The target was 5-formyltetrahydrofolate cyclo-ligase from Lachnoclostridium.

Target sequence: MMDKYTLREKNRTQRNQMSEEESKVKSSTILDQLLRLPDFMMADDLFTFVSFGKEVDTHGLITGALLSGKRVYVPKVLDKKFMEFYQIETLEELLPGTLGILEPEPKNMGQMKEDRNQIMIVPGLAFDLMGNRIGYGGGYYDRYFIEHPNPNLKKVAIAYDFQIEKVLQTEQFDVPMHRIVTEKRQIVFD

Starting minibinder sequence: MEELIKKAMKNLKSQAEAILDMIKERDENGKPISEKLKKHAYKFVDKYKEEYEKLKKRYEKLKQ

Here is the predicted structure of the unmutated complex.
């Protein structure tokens, strides 16, 4: 079993080796699948990362969600270990933040609400067939889930199919995904 | 790859049309979107159309 650090570097390297065309083609296929999910269609609130580089592209998803009238929340890092989600009305309002990643102004913080239909699009460098996830190493999403519990939140990971492993080494507090969507398949849990 | 490109072309066209339809529907129903969001949405439509044309050329080469 490959350790987390080595696996992160392998997958980061493989992702960065994709051409722009390949990344766009695969992202388009993933987006089409997301738009057809009942959990996405029924969601009032979308929590999602704002993709950069060769990540699966979320910009079209965000734009479409805003136009359909959903409330869209995107992350801002508040310090080295904590992030919160804040509402946006356009991608144009985002400004470079920590690490140069586009971040929202800290207004209208998103809240986990069990009486709303809420979906979160979750990034990562690796996932397994059990729904486990390896993130970028900062622990931001795992910490967010601990601090903002909502058993009704639908957590949908998006990834390129090469990021799917048979099994990952997991930590005690890792929060599993409900679904993983790649350009080749969907893996459903629970 | 050829099937993924074909599917991506279909998705890009459909997504661009959906954006334009949503803008029109909101205007007609008296619930217009902000000018800032509309401007951004039109940029996305232009981006999708440009990407569609690039993929179309790629697809045509693969079929030759």
């Amino acid at each position: 079993m490959m350790d987390k650090y080595t696996l992160r570097e392998k997958n980061r390297t493989q992702r960065n080796q994709m051409s722009e065309e390949e990344s766009k083609v695969k992202s388009s296929t993933i987006l089409d699948q997301l738009l057809r999910l009942p959990d996405f269609m029924m969601a009032d609130d979308l929590f999602t990362f704002v993709s950069f580089g060769k990540e699966v592209d979320t910009h079209g998803l965000i734009t479409g969600a805003l136009l359909s009238g959903k409330r869209v929340y995107v992350p801002k890092v508040l310090d080295k270990k904590f992030m919160e989600f804040y509402q946006i009305e356009t991608l144009e309002e985002l400004l470079p933040g920590t690490l140069g990643i586009l971040e929202p102004e800290p207004k209208n913080m998103g809240q986990m609400k069990e009486d709303r239909n809420q979906i979160m699009i979750v990034p990562g460098l690796a996932f397994d067939l059990m729904g486990n996830r390896i993130g970028y190493g900062g622990g931001y999403y795992d910490r967010y889930f601990i601090e903002h519990p909502n058993p009704n939140l639908k957590k949908v990971a998006i990834a390129y199919d090469f990021q799917i492993e048979k099994v990952l080494q997991t930590e005690q507090f890792d929060v599993p995904m409900h679904r993983i969507v790649t350009e080749k398949r969907q893996i459903v849990f629970d | 790859m050829e099937e993924l490109i074909k599917k991506a072309m279909k998705n890009l066209k459909s997504q661009a049309e959906a954006i334009l339809d949503m803008i029109k529907e909101r205007d007609e129903n008296g619930k217009p979107i902000s000018e800032k969001l509309k401007k951004h949405a039109y940029k996305f439509v232009d981006k999708y159309k440009e990407e569609y044309e690039k993929l179309k050329k790629r697809y045509e080469k693969l079929k030759q």

All structures and effects on binding described here are computed predictions, not measurements.

The first mutant, H40V, was predicted to be deleterious. In the starting design, which served as the reference, H40 on binder helix 2 hydrogen-bonded to target T63 and lay against L91 and E92. Valine is shorter and cannot form that bond, which may explain why the mutant could not be placed reliably on the target.

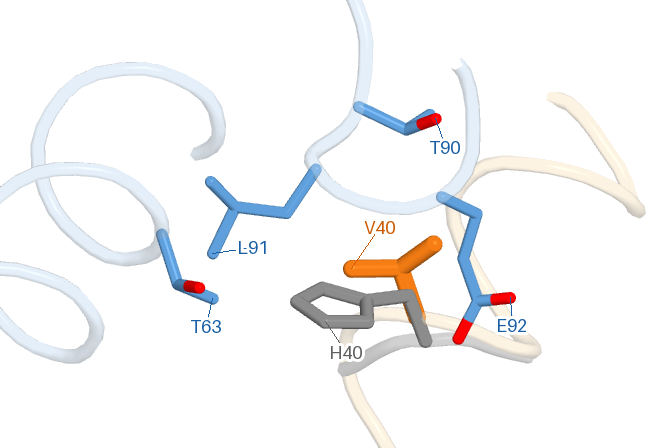
H40V overlaid on the reference pose near target T63, T90, L91 and E92, with the old side chain gray, the new one orange and target residues blue. Dashes in these pictures mark polar contacts in a single prediction; the text follows the consensus of the predictions, so the two can differ.

N11Y/I23L, on helix 1, was also predicted to be deleterious. Binder N11 had rested against target D32, while I23 only grazed target L67. No dependable pose emerged. A bulky tyrosine may fit poorly in place of asparagine, but the two replacements were not tested apart.

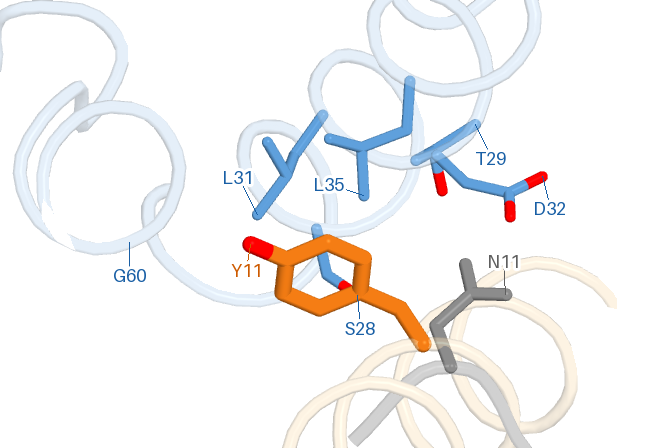
N11Y overlaid on the reference pose near target S28, T29, L31, D32, L35 and G60.

A deleterious effect was computed for A8V. The methyl group of binder A8, on helix 1, sat against target V25, and with valine the binding mode became uncertain. Valine adds bulk close to the backbone, so the result suggested there was little spare room here.

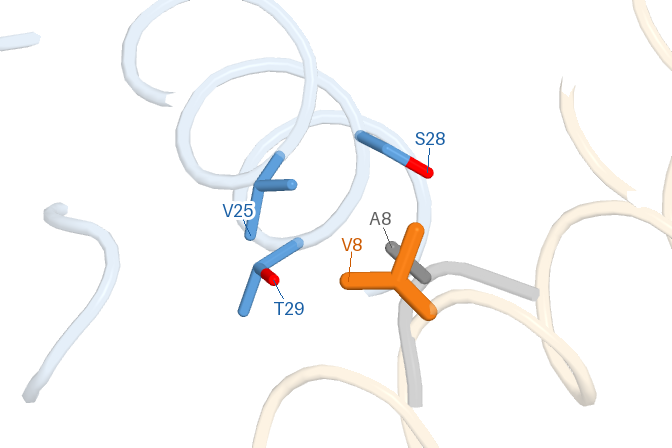
A8V with target V25, S28 and T29.

A18M/M22L was predicted to be beneficial and became the reference. On helix 1, A18 had made no consistent contact, whereas the longer M18 reached target L35. L22 kept the contacts of M22 with target L67 and S68, and binder Q15 gained a hydrogen bond to the backbone of target S28. The added hydrophobic contact was a plausible cause, though neither replacement was isolated.

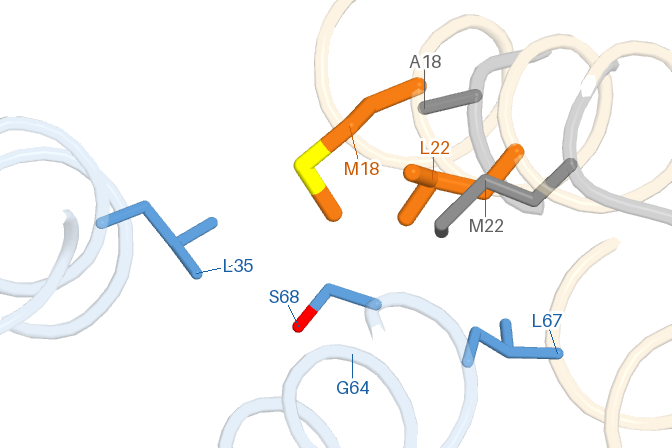
A18M and M22L with target L35, G64, L67 and S68.

The prediction for L12A/H40E was beneficial, and this pair too was carried forward. Binder L12 had only brushed target S28, and A12 had no steady partner. H40 had lain against target L91 and E92; E40 packed against T90 and L91 and hydrogen-bonded to the backbone of L91 and E92. A carboxylate suits exposed backbone NH groups, which may have outweighed the nearby negative charge of E92. On helix 1, the hydrogen bonding to target S28 passed from Q15 to N11, so either replacement could have contributed.

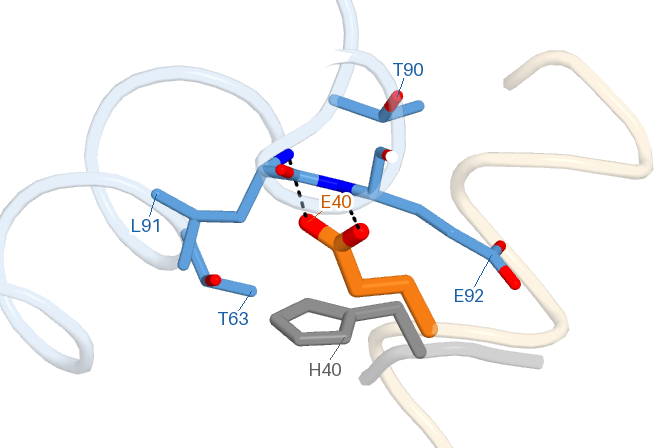
H40E with target T63, T90, L91 and E92.

Q15F was predicted to be strongly beneficial, making it the new reference. In the middle of helix 1, Q15 had packed only against target L31, while F15 covered L31, D32 and L35. An aromatic ring offers a broad nonpolar face to two leucines, and better burial of this patch probably explained the gain from a single replacement.

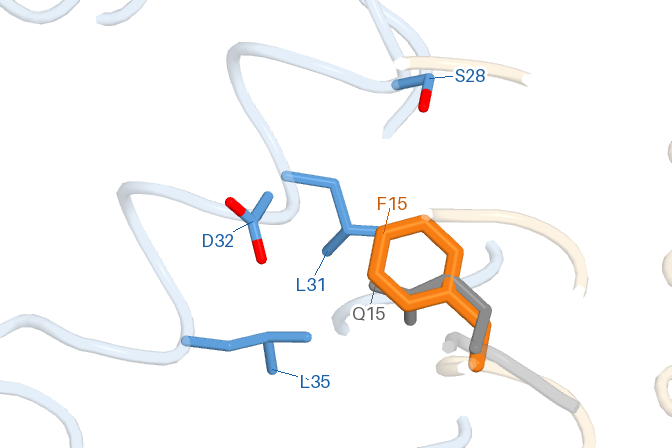
Q15F with target S28, L31, D32 and L35.

N11L/I19R came out as deleterious in the prediction. Binder N11 had hydrogen-bonded to both the side chain and backbone of target S28, and I19 had packed against target L67. The mutant adopted a different pose, with L11 against target F40 and M41 and R19 bonding to S28. Swapping polar for nonpolar at one site, and the reverse at the other, apparently undid the original match.

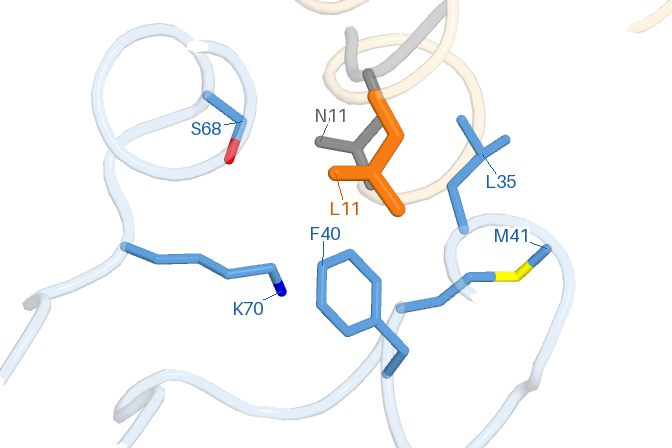
N11L, with the earlier binder overlaid on the new pose, near target L35, F40, M41, S68 and K70.

For E35D/F44V, on helix 2, the computed effect was deleterious. Binder position 35 had no regular target contact with either residue. F44 had spanned target H59, G60, T63 and L91, of which V44 kept only T63, and binder F15 shifted from target D32 toward G60. The smaller side chain may have left a gap, although an effect of E35D could not be excluded.

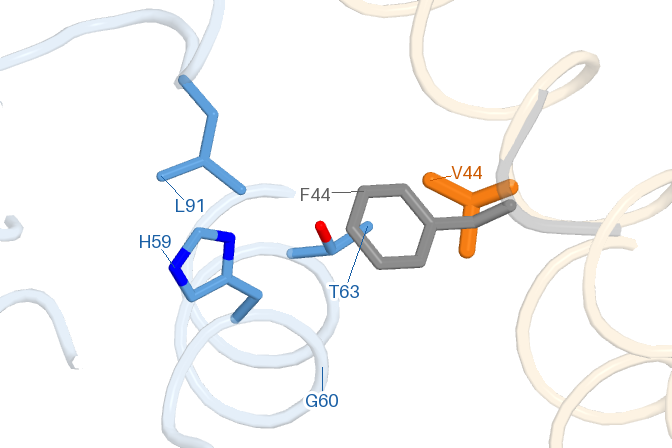
F44V with target H59, G60, T63 and L91.

N11S/E35D was predicted to be strongly deleterious, and gave no reliable pose. Serine is polar but shorter than asparagine, and may have been unable to reproduce the two hydrogen bonds of binder N11 to target S28 or its packing against D32. E35D again altered a residue with no steady contact.

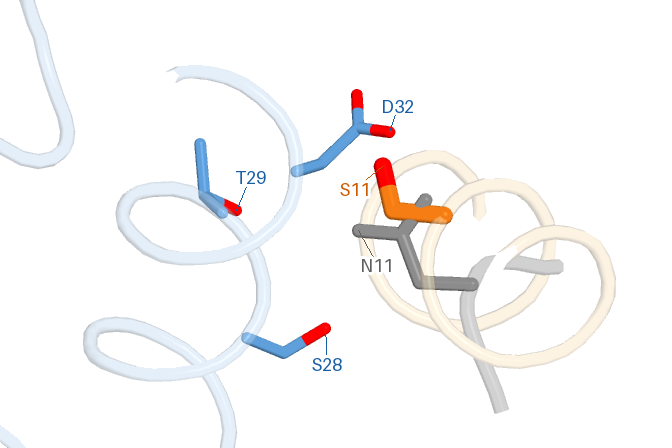
N11S overlaid on the reference pose near target S28, T29 and D32.

K36T was predicted to be neutral and was not kept. On helix 2, K36 had made only glancing contact with target T90. T36 packed against it more closely, but this brought no evident advantage.

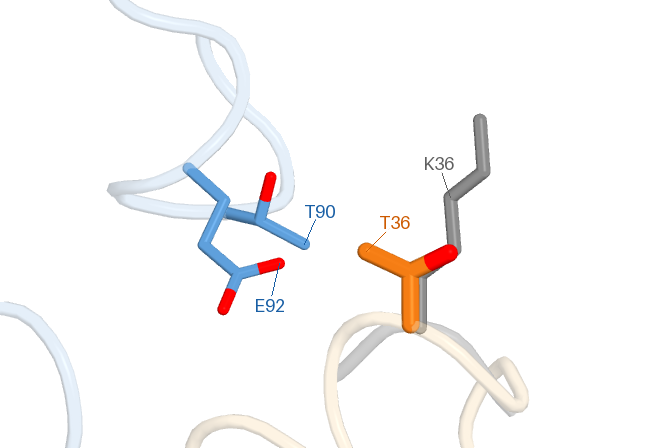
K36T with target T90 and E92.

A strongly deleterious effect was predicted for I5E/L22Y. Binder I5 had lightly touched target E21 and V25, and L22 had packed against L67 and S68. The mutant had no well-defined pose. Glutamate could have been repelled by target E21, or tyrosine could have been too large for its site; the pair did not distinguish these possibilities.

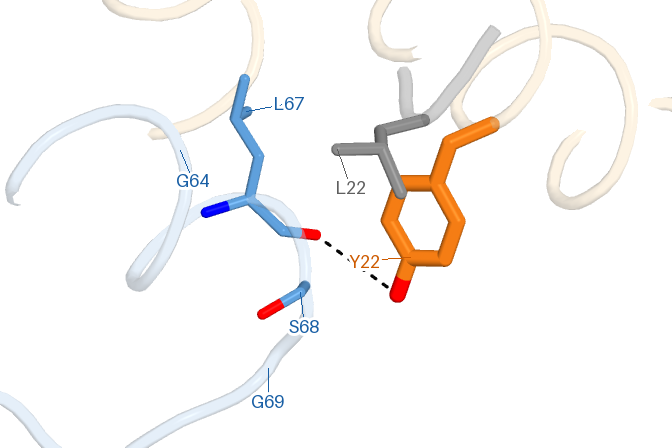
L22Y with target G64, L67, S68 and G69.

E51V alone was computed to be strongly deleterious. In the reference, E51 on helix 2 only just reached target K24. V51 had no steady contact, and binder K54 no longer lay near K24. Such sparse contacts did not explain the size of the effect. Glutamate may have offset the neighboring positive charges, and it also favors a helix more than valine does.

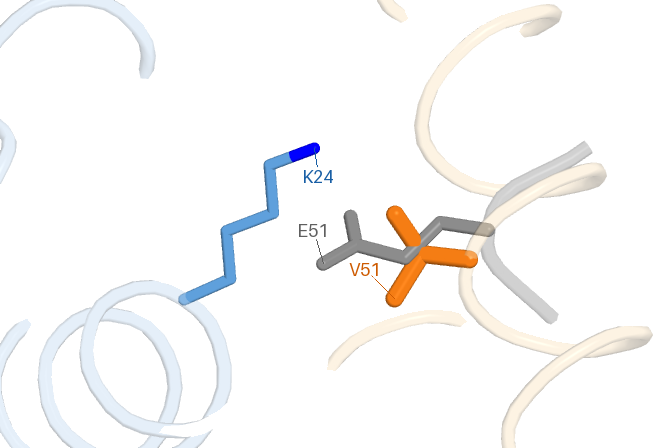
E51V with target K24.

A8Q/F44V was likewise predicted to be strongly deleterious. V44 again retained only target T63. Q8 still touched target V25, as alanine had, but binder M1 lost target E22, and binder L4 lost V25 and K26. New contacts, including a hydrogen bond from binder E51 to target S28, did not compensate. The longer glutamine may have pushed the start of helix 1 away.

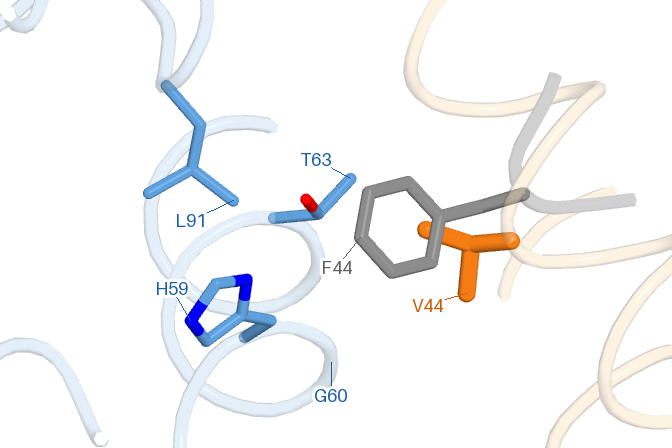
F44V with target H59, G60, T63 and L91.

The prediction for F44L was neutral, and the reference stayed unchanged. Like valine, leucine kept only target T63 out of the ring's partners, so those lost contacts alone could not account for the F44V mutants. Here binder R26 gained a hydrogen bond to the backbone of target L66, and binder E40 gained one to T63. These bonds, or leucine's greater size and helix preference, may have made up the difference.

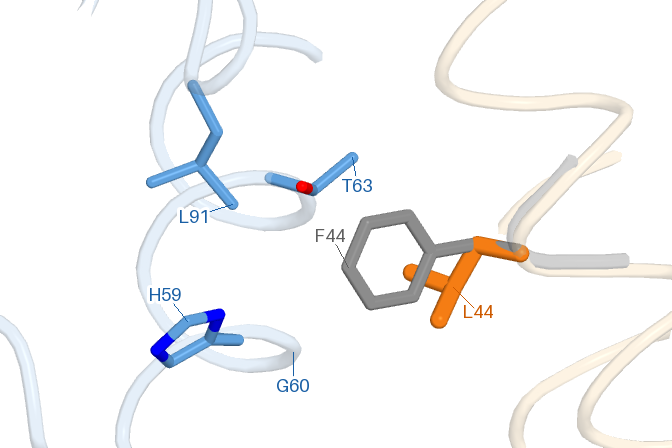
F44L with target H59, G60, T63 and L91.

A8Q/K54I was predicted to be strongly deleterious. Replacing K54 on helix 2 removed a positive charge near target K24, and I54 made no consistent contact. Q8 stayed against target V25, but binder M1 again lost target E22, L4 lost K26, and N11 lost its bond to the S28 backbone. Similar loosening in both A8Q mutants pointed to crowding at position 8, without ruling out a role for K54I.

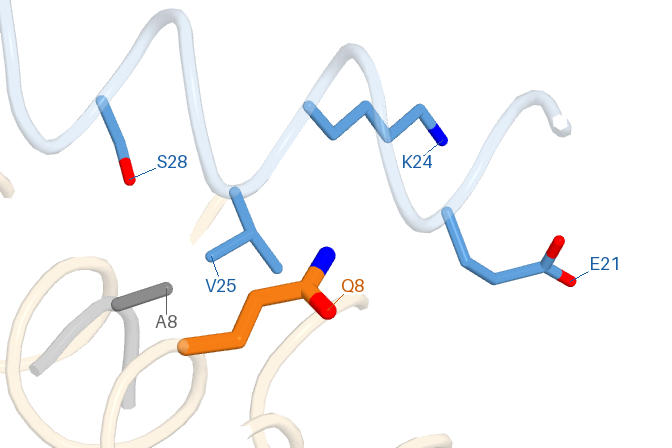
A8Q with target E21, K24, V25 and S28.

With N11S/K36T, the computed effect was strongly deleterious, and the binder could not be confidently positioned. Since K36T, beside target T90, had been neutral alone, N11S was the likely cause. This supported the idea that serine could not match the hydrogen bonding of asparagine to target S28.

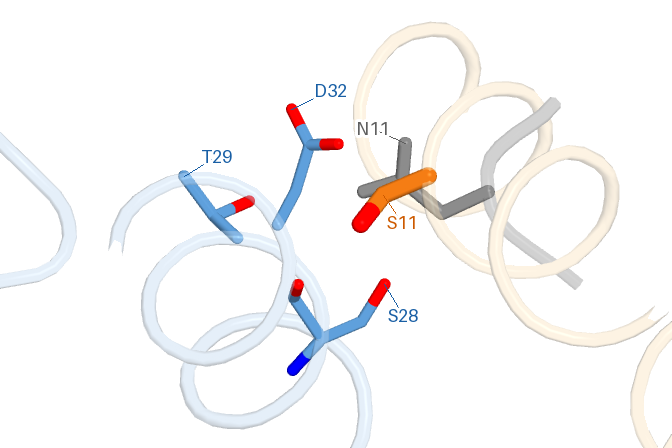
N11S overlaid on the reference pose near target S28, T29 and D32.

L22N/F44M was predicted to be neutral and was not adopted. Binder N22 kept target L67 but lost S68, and M44 only skimmed target H59, G60 and T63, where phenylalanine had packed closely. Binder K54 also lost its proximity to target K24, possibly easing repulsion. Both replaced positions appeared to tolerate lighter contact.

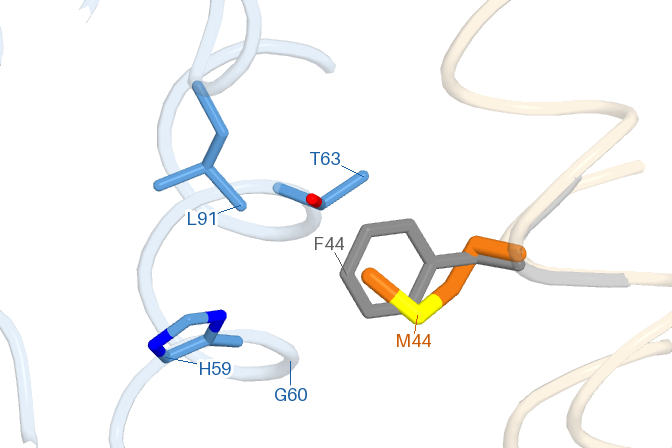
F44M with target H59, G60, T63 and L91.

A8L/E40I was predicted to be strongly deleterious and yielded no trustworthy pose. Leucine enlarged the binder side chain facing target V25, while isoleucine could not form the hydrogen bonds that E40 had made to the backbone of target L91 and E92. Both resembled earlier unfavorable replacements at these positions, and either could have been responsible.

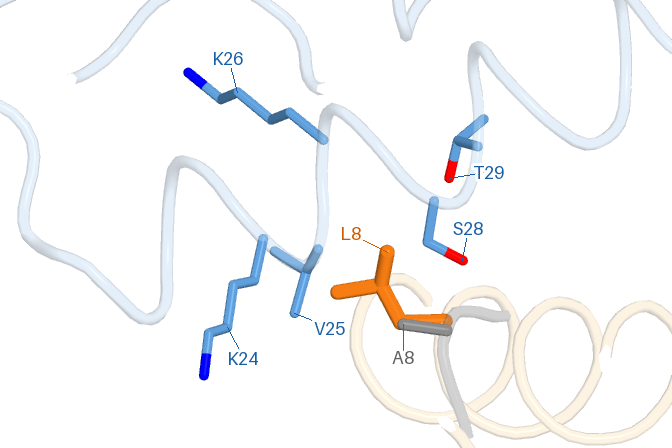
A8L overlaid on the reference pose near target K24, V25, K26, S28 and T29.

The best design was therefore the reference established by Q15F, carrying L12A/Q15F/A18M/M22L/H40E. It had a confidently modelled interface and was predicted to be a large improvement on the start.

Final sequence: MEELIKKAMKNAKSFAEMILDLIKERDENGKPISEKLKKEAYKFVDKYKEEYEKLKKRYEKLKQ

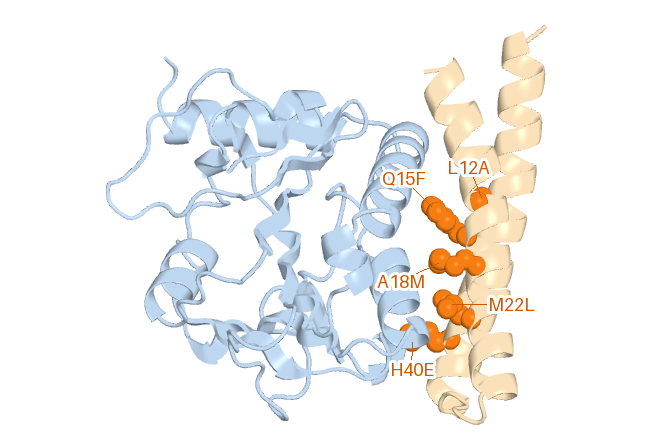
The final complex, with the target pale blue, the binder pale orange and side chains that differ from the start shown as orange spheres.

Overall, the predictions favored nonpolar coverage of target L31 and L35, most clearly by an aromatic residue at binder position 15, with M18 alongside. Binder I19, L22, I33, L37 and A41 surrounded target L67. The preferred polar anchors were asparagine at binder position 11, bonding to target S28, and glutamate at 40, bonding to the backbone of target L91 and E92. Alanine was favored at binder position 8, facing target V25, and glutamate at 51, near target K24, while position 44 accepted phenylalanine, leucine or methionine.

The predictions argued against enlarging position 8, exchanging N11 for serine, leucine or tyrosine, placing a branched nonpolar residue at 40, and using valine at 44 or 51. Of these, only A8V, H40V and E51V were tested alone, so the rest remained inferences from paired replacements.